The target was a bacterial TIGR02647 family protein.

Target sequence: MVFTQALVAELEILALFNLGNAQEEGIKVHNDAAPEIVAAARRLHDKGLLSRPDGGYLTSLGLDAAEQAQNLLTILAGPR

Starting antibody Fv, numbered sequentially along each chain: VH: QVQLLESGAELARPGASVKLSCKASGYTFTSNTMQWVRQRPGQGLEWIGAINRITGNARYSQKFKGKATLTADTSSSTASMQLSSLASEDSAVYYCARRDYLKLYWGQGTSVTVSS VL: DIQMTQSPSSLSASLGGKVTITCKANQDVNKLLAWYQHKPGKGPRLLIYYADKLESGISSRFSGSGSGRDYSFSISNLEPEDAATYYCLQDLKLPLTFGGGTKLEIK

Here is the predicted structure of the unmutated complex.
């Protein structure tokens, strides 16, 4: 399976960022969020894409990954 | 394996502009960003900026805003940097580098010499 | 901007010896730090990424360690080809920033 549930959860998090301030304004994944989202944030941090295990801001690699994910979503969503 | 080919050495007069190019081969979908870095004679490495080669979005070090302009042409797999209003302090070796995960793979460098 | 303070700025060592170079960041960089070797006329060469991971094809004589703000890089069993300038690079936050470099001479 190319798109596992774990990877999809990570992509959902990457899609949350405003790329214009993604290294200044962060996100917080609260302890009572869905368990799969809490785990995805930790995995993104372990991979070097988030500044904190519970969210934070995008690292330089995270910014690159999020830009790619969001560009793909724009293409898939089609014309507005 | 890094396969970056940078354009040849440039000799320019103060006030001129130059355009440096960096062509990637065998490099497709692992990363879309190309980094640009300079090294002035006897100095360390300075990050200039990066461009997403697919979207065309560029980000710059504050020091190089207004000095450097990054562009990319996906049809030729070429990223370019234009340096404007050249001065003697812009004499340096300029590198392109591709990002692959947490790694940078570098070109051989392009020498720019600004002399009157 | 994240500042990287690299020490020493230069050093001289004997063949077969061992050297250690350090980089200190002015804030936690979460192990998003790499070490590059730079020889004149060539582009920098990746040695170590993510603070302590050896790049494919690089000799195990090179090693890295550290976390938080404090990072170390070592070369053991020095060879003549190790004469070069070495740089750390933080990859947490833009702008990417390098240490000032360490010029290694082999005597």
């Amino acid at each position: 399976m190319v798109f596992t549930q774990a990877l999809v959860a990570e992509l959902e998090i990457l899609a949350l960022f405003n790329l214009g301030n993604a290294q200044e304004e962060g996100i917080k994944v609260h302890n009572d969020a869905a368990p799969e989202i809490v785990a995805a944030a930790r995995r993104l941090h372990d991979k070097g894409l988030l500044s904190r295990p519970d969210g934070g801001y995008l690292t330089s690699l995270g910014l690159d990954a999020a830009e790619q994910a969001q560009n793909l979503l724009t293409i898939l969503a089609g014309p507005r | 394996q890094v396969q970056l080919l940078e354009s040849g050495a440039e000799l320019a007069r103060p006030g001129a502009s130059v355009k440096l190019s960096c062509k990637a081969s065998g490099y497709t979908f692992t990363s879309n960003t190309m980094q640009w870095v300079r090294q002035r004679p006897g100095q360390g490495l300075e990050w200039i900026g990066a461009i997403n080669r697919i979207t065309g979005n560029a980000r710059y070090s504050q020091k190089f805003k207004g000095k450097a302009t990054l562009t990319a042409d996906t049809s030729s797999s070429t990223a370019s940097m234009q340096l404007s209003s050249l001065a003697s302090e812009d004499s340096a070796v300029y590198y392109c580098a591709r990002r692959d995960y947490l790694k940078l793979y570098w070109g051989q460098g392009t020498s720019v010499t600004v002399s009157s | 901007d994240i500042q990287m303070t690299q020490s020493p700025s230069s050093l001289s060592a004997s063949l077969g010896g061992k050297v250690t170079i350090t980089c200190k960041a002015n804030q936690d960089v979460n192990k998003l730090l790499a070490w590059y070797q730079h020889k004149p006329g060539k582009g920098p060469r990746l040695l170590i990424y993510y603070a302590d991971k050896l790049e494919s094809g690089i000799s195990s004589r090179f090693s890295g360690s550290g976390s938080g703000r404090d990072y170390s890089f070592s070369i053991s069993n020095l060879e003549p080809e190790d004469a070069a300038t070495y740089y750390c690079l933080q990859d947490l936050k833009l702008p990417l920033t390098f240490g000032g470099g360490t010029k290694l001479e082999i005597k």

All structures and effects on binding are a model's predictions, plausible estimates rather than measurements.

The first design, heavy-chain Ser31→Asn + Arg99→Leu, ranked far lower than the starting antibody, which remained the reference. Ser31 in CDR-H1 had made no stable contact, and Arg99 in CDR-H3 had only grazed target Ser60, Leu61 and Asp64. The variant could not be placed reliably. Removing a positive charge near Asp64 may have mattered, but such faint contacts explained little.

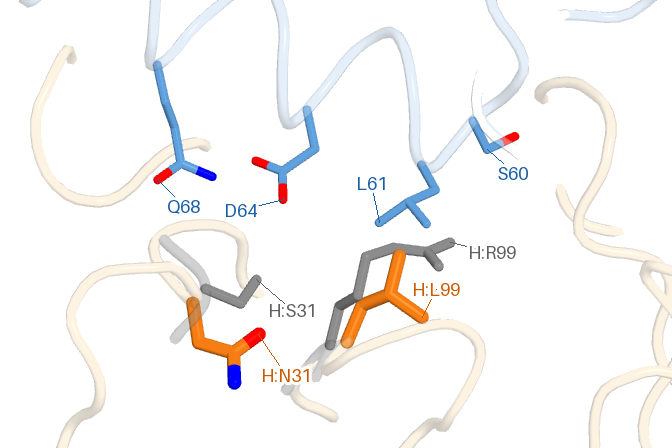
Heavy-chain Arg99→Leu + Ser31→Asn overlaid on the reference pose near target Ser60, Leu61, Asp64 and Gln68, with old side chains gray, new ones orange and target residues blue. Only one of the repeated predictions is pictured each time, with dashes for its possible hydrogen bonds; the text follows the consensus of the predictions, so the two can differ.

Heavy-chain Asn57→Asp + light-chain Leu32→Ile was expected to reduce affinity greatly. Asn57 in CDR-H2 had hydrogen-bonded to target Glu67, whereas Asp made no lasting contact, plausibly because the carboxylates repelled each other. Neighboring heavy-chain Asn52 and Thr55 also lost contacts with Glu67. In CDR-L1, Ile32 stayed against target Thr59 and additionally reached Gly48.

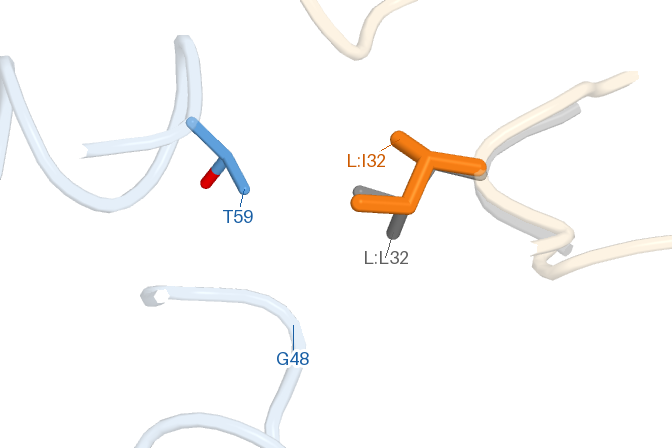
Light-chain Leu32→Ile with target Gly48 and Thr59.

Heavy-chain Thr33→Asp + Asn52→Ser + Arg59→Asn ranked far below the reference. Thr33 had rested against target Asp64, Asn52 had hydrogen-bonded to Glu67, and Arg59 had touched Leu63 and bonded to the Leu19 backbone. No dependable pose emerged. Adding an acid and removing a base probably suited this acidic helix poorly.

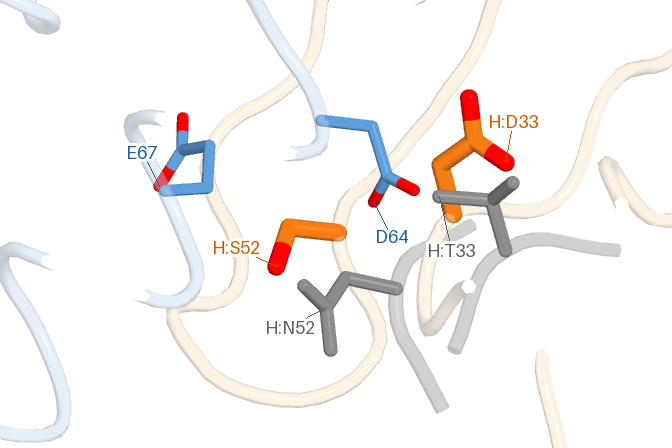
Heavy-chain Asn52→Ser + Thr33→Asp with target Asp64 and Glu67.

With heavy-chain Thr55→Tyr + Arg59→Trp + Leu102→Phe and light-chain Gln27→Phe, a large reduction in affinity was expected. The aromatic replacements removed the side chains through which Thr55 and Arg59 had bonded to target Glu67 and Leu19. They also enlarged Leu102, which lay against target Leu61, and Gln27, which skimmed Tyr57. Crowding was possible, but the pose was too uncertain to show it.

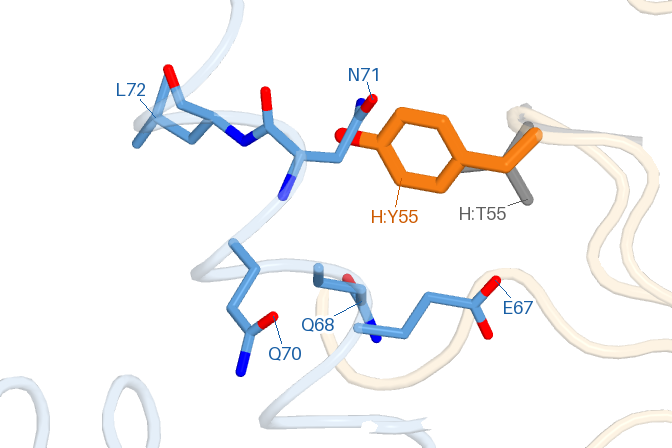
Heavy-chain Thr55→Tyr overlaid on the reference pose near target Glu67, Gln68, Gln70, Asn71 and Leu72.

Light-chain Leu92→Tyr + Leu94→Val ranked much lower. In CDR-L3, Leu92 had leaned on target Thr59 and paired its backbone with that of Ser60, while Leu94 had covered Gln23 and Ser60. Both had formed backbone hydrogen bonds to Gln23. The variant had no reliable placement, perhaps because the new side-chain shapes disturbed this closely fitted loop.

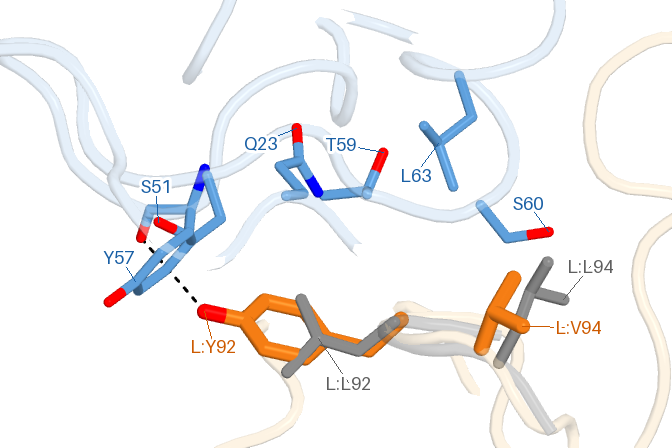
Light-chain Leu92→Tyr + Leu94→Val with target Gln23, Ser51, Tyr57, Thr59, Ser60 and Leu63.

Light-chain Leu32→Thr + Tyr50→Ser + Leu94→Lys was expected to reduce affinity. The smaller Thr32 no longer reached target Thr59, and Ser50 in CDR-L2 gave up a glancing contact with Asp46. Lys94 gained a hydrogen bond to target Ser60 and a salt bridge with Asp64, which apparently did not offset the lost packing and the loss of the bond from heavy-chain Thr55 to target Glu67.

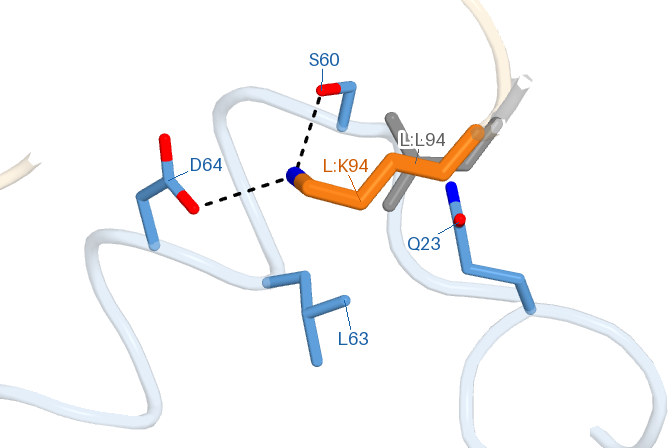
Light-chain Leu94→Lys with target Gln23, Ser60, Leu63 and Asp64.

The design with light-chain Asn30→Tyr + Lys93→Ala ranked far lower. Asn30 had hydrogen-bonded to the backbone of target Ser51, and Lys93 had lain along Gln23 and Tyr57 while bonding to the Gln23 backbone. Alanine could supply neither that reach nor that donor, but the uncertain pose left the two effects unresolved.

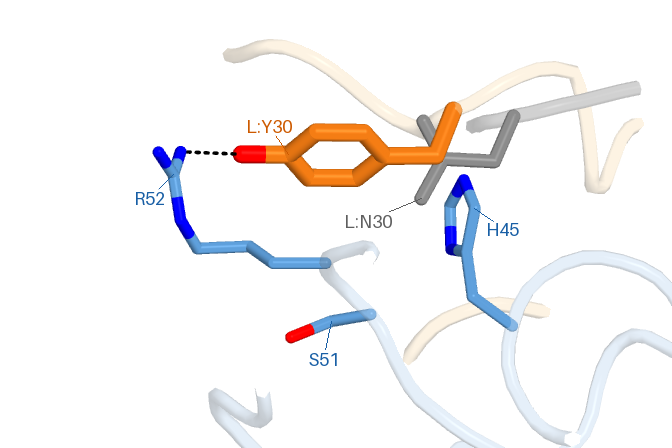
Light-chain Asn30→Tyr with target His45, Ser51 and Arg52.

Heavy-chain Leu102→His + light-chain Leu32→Phe + Leu94→Tyr was expected to enhance affinity and became the reference. Phe32 covered target Gly48 as well as Thr59; glycine, lacking a side chain, can leave room for a flat ring. Tyr94 kept its backbone bond to target Gln23, spread over Ser60, Leu63 and Asp64, and hydrogen-bonded to Asp64. His102 only brushed target Leu61, where leucine had fitted closely, and heavy-chain Thr55, Arg59 and Tyr101 lost hydrogen bonds. The broader aromatic contacts probably outweighed these losses.

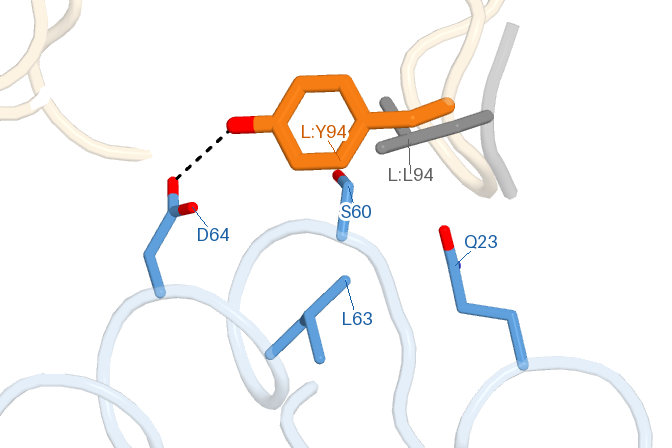
Light-chain Leu94→Tyr with target Gln23, Ser60, Leu63 and Asp64.

Heavy-chain Asn57→Arg + light-chain Leu92→Phe ranked lower than this new reference. Asn57 had bonded to and nestled against target Glu67, which Arg57 scarcely reached despite its complementary charge. Phe92 preserved the contacts with target Thr59 and Ser60 and added Ser51, and heavy-chain Arg59 formed a salt bridge with target Asp64. The looser hold on Glu67 may have cost more than these gains returned.

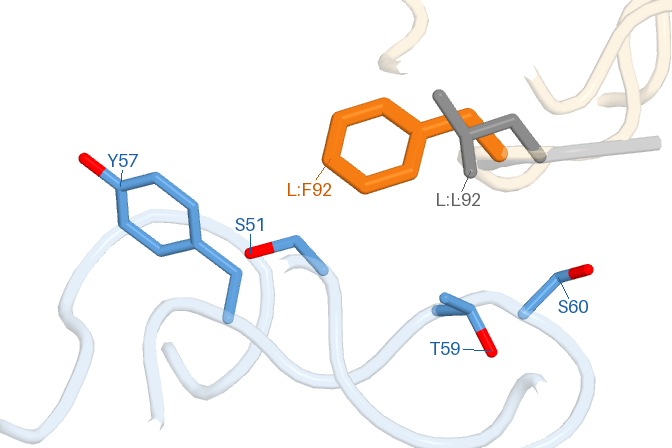
Light-chain Leu92→Phe with target Ser51, Tyr57, Thr59 and Ser60.

For heavy-chain Asn52→Tyr + light-chain Val29→Ile + Leu92→Phe, affinity was expected to fall sharply. Phe92 again added target Ser51, and position 29 stayed out of contact. Tyr52 settled against target Gln68, which asparagine had only grazed, while heavy-chain Thr55 and Asn57 lost target Asn71 and Glu67, respectively. The ring may have displaced CDR-H2, although the contacts did not explain the size of the drop.

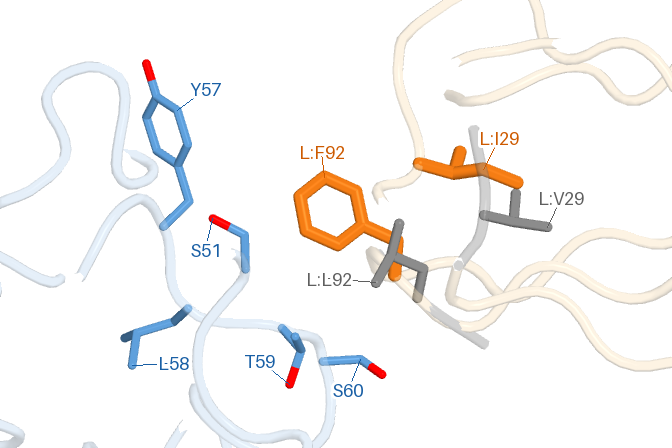
Light-chain Leu92→Phe + Val29→Ile with target Ser51, Tyr57, Leu58, Thr59 and Ser60.

Heavy-chain Thr55→Lys + Tyr101→Leu + light-chain Lys93→Gln ranked far lower. Thr55 had contacted target Asn71, Tyr101 had skimmed Leu61, and Lys93 had lain against Gln23 and Tyr57. No trustworthy complex was obtained, as with Lys93→Ala. This suggested a role for the lysine, though neither design changed it alone.

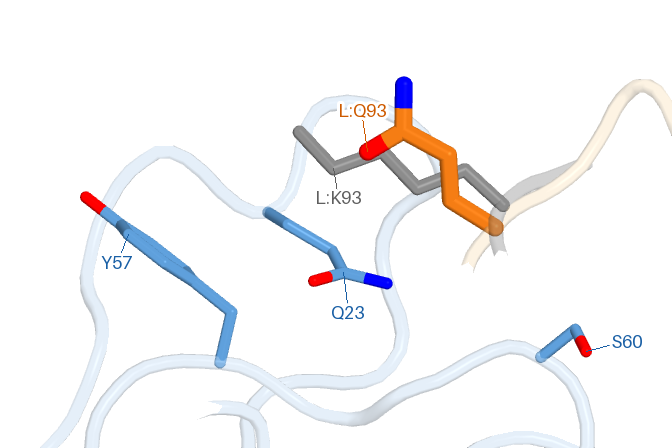
Light-chain Lys93→Gln with target Gln23, Tyr57 and Ser60.

Heavy-chain Leu104→Ala + light-chain Asn30→Tyr + Asp91→Tyr + Leu92→Phe ranked higher and was carried forward. Tyr30 lay against target Ser51 and Tyr57, which asparagine had barely reached, and Phe92 covered Ser51 and Thr59, extending the aromatic contact with this loop. Position 91 kept its backbone bond to target Ser60, and position 104 touched the target neither before nor after. Heavy-chain Arg59 paired with target Asp64, Tyr101 met Lys47 and His102 bonded to the Asp46 backbone, although Asn57 released Glu67. Tyr30 and Phe92 had both appeared in lower-ranked designs, so any benefit presumably depended on the accompanying residues.

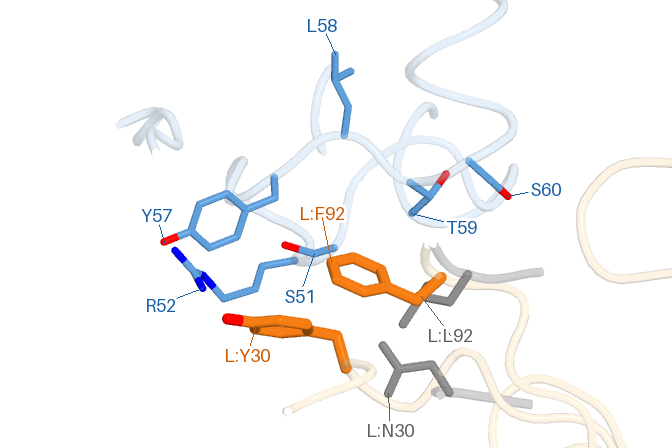
Light-chain Leu92→Phe + Asn30→Tyr with target Ser51, Arg52, Tyr57, Leu58, Thr59 and Ser60.

Heavy-chain Tyr101→Arg + His102→Gly + light-chain Phe92→Tyr + Leu96→Gly was expected to reduce affinity severely. Arg101 put a positive charge where tyrosine had contacted target Lys47, and Gly102 removed the side chain of a residue bonded to the Asp46 and Gly48 backbones. Tyr92 added a hydroxyl to the ring against target Ser51 and Thr59, while Leu96 had only brushed Ser60. The pose was indeterminate; repulsion and looser loops were both possible causes.

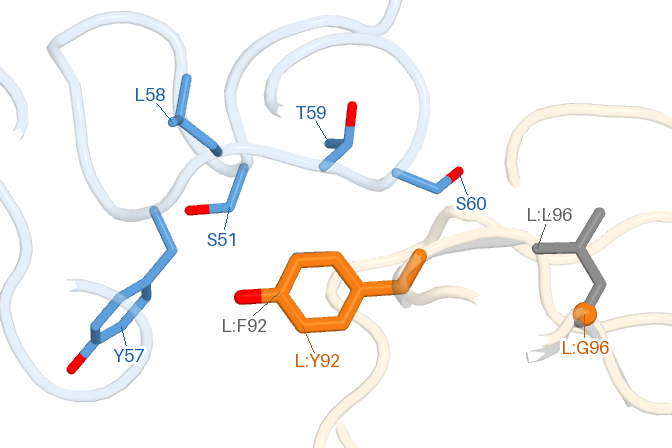
Light-chain Phe92→Tyr + Leu96→Gly overlaid on the reference pose near target Ser51, Tyr57, Leu58, Thr59 and Ser60.

Heavy-chain Thr55→Ser + His102→Leu + light-chain Glu55→Asp + Phe92→Leu ranked far beneath the reference. Leu102 still touched target Gly48, but its nonpolar side chain could not reproduce histidine's hydrogen bonds. Leu92 gave up target Ser51, and light-chain Lys93 lost its bond to the target Leu58 backbone. These losses seemed the likelier causes, since position 55 of either chain had made little or no contact.

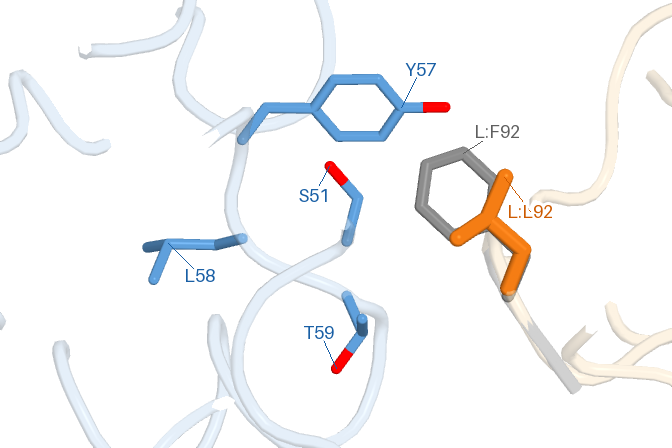
Light-chain Phe92→Leu with target Ser51, Tyr57, Leu58 and Thr59.

Reduced affinity was expected from light-chain Tyr30→Glu + Tyr91→Glu. Glu30 stayed against target Ser51 and formed a salt bridge with Arg52, but left Tyr57. Glu91 retained the backbone bond to target Ser60, while heavy-chain Arg59 lost Asp64 and Arg99 lost Ser60 and Leu61. The new ion pair and added heavy-chain contacts with target Asp64 and Gln68 apparently did not compensate.

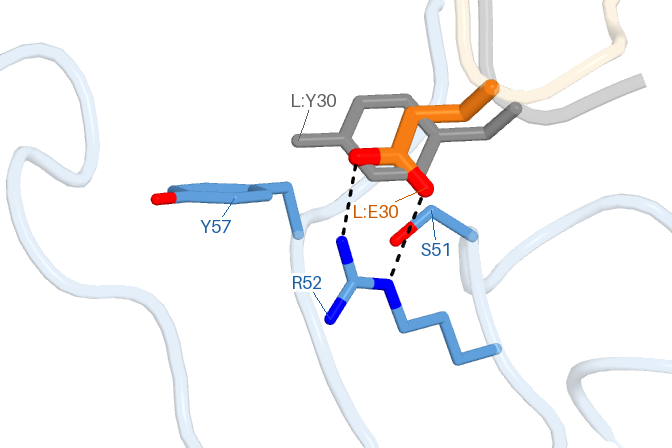
Light-chain Tyr30→Glu with target Ser51, Arg52 and Tyr57.

Heavy-chain Thr33→Leu + Asn57→Arg was expected to enhance affinity and became the reference. Leu33, like threonine, only grazed target Leu61 and Asp64. Arg57 formed a salt bridge with target Glu67, probably offsetting heavy-chain Arg99's loss of Ser60 and Leu61. The earlier Asn57→Arg had sacrificed a hydrogen bond without forming this bridge, whereas here the asparagine had no stable contact to lose.

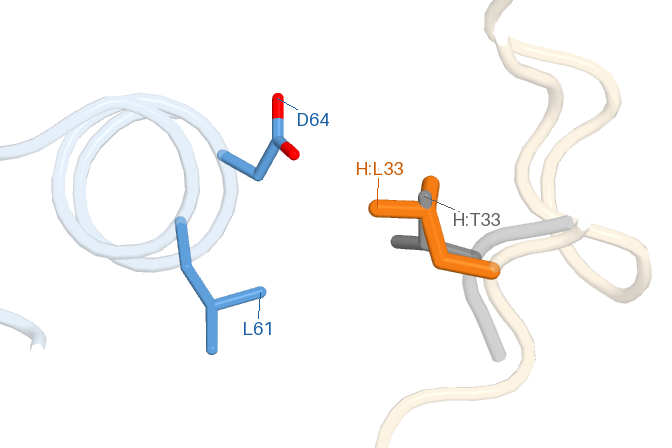
Heavy-chain Thr33→Leu with target Leu61 and Asp64.

This design was the best overall, ranking far higher than the starting antibody with a confidently predicted interface. It carried heavy-chain Thr33→Leu + Asn57→Arg + Leu102→His + Leu104→Ala and light-chain Asn30→Tyr + Leu32→Phe + Asp91→Tyr + Leu92→Phe + Leu94→Tyr.

Final sequence: VH: QVQLLESGAELARPGASVKLSCKASGYTFTSNLMQWVRQRPGQGLEWIGAINRITGRARYSQKFKGKATLTADTSSSTASMQLSSLASEDSAVYYCARRDYHKAYWGQGTSVTVSS VL: DIQMTQSPSSLSASLGGKVTITCKANQDVYKFLAWYQHKPGKGPRLLIYYADKLESGISSRFSGSGSGRDYSFSISNLEPEDAATYYCLQYFKYPLTFGGGTKLEIK

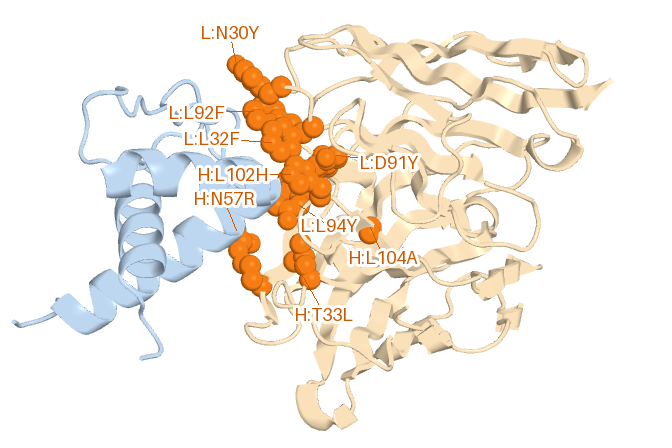
The final complex, with the target pale blue, the antibody pale orange and side chains differing from the start shown as orange spheres.

The predictions favored aromatic cover over the target loop from Gly48 to Thr59, supplied by light-chain Tyr30, Phe32 and Phe92. At the start of the following helix, light-chain positions 91 and 92 held target Ser60 through their backbones, while Lys93 bonded to the Leu58 backbone. The acidic helix face favored cations and hydrogen-bond donors: heavy-chain Arg57 and Arg59 for target Glu67, and Arg59 with light-chain Tyr94 for Asp64. Around target His45 to Gly48, rings with polar groups were preferred, namely heavy-chain Tyr101 and His102 and light-chain Tyr50.

The predictions disfavored designs with acids facing target Asp64 or Glu67, bulky aromatics in CDR-H2, tyrosine at light-chain position 92, or replacement of light-chain Lys93. They also disfavored giving up packing for a salt bridge. Every replacement was tested alongside others, so these preferences remained inferences from combinations.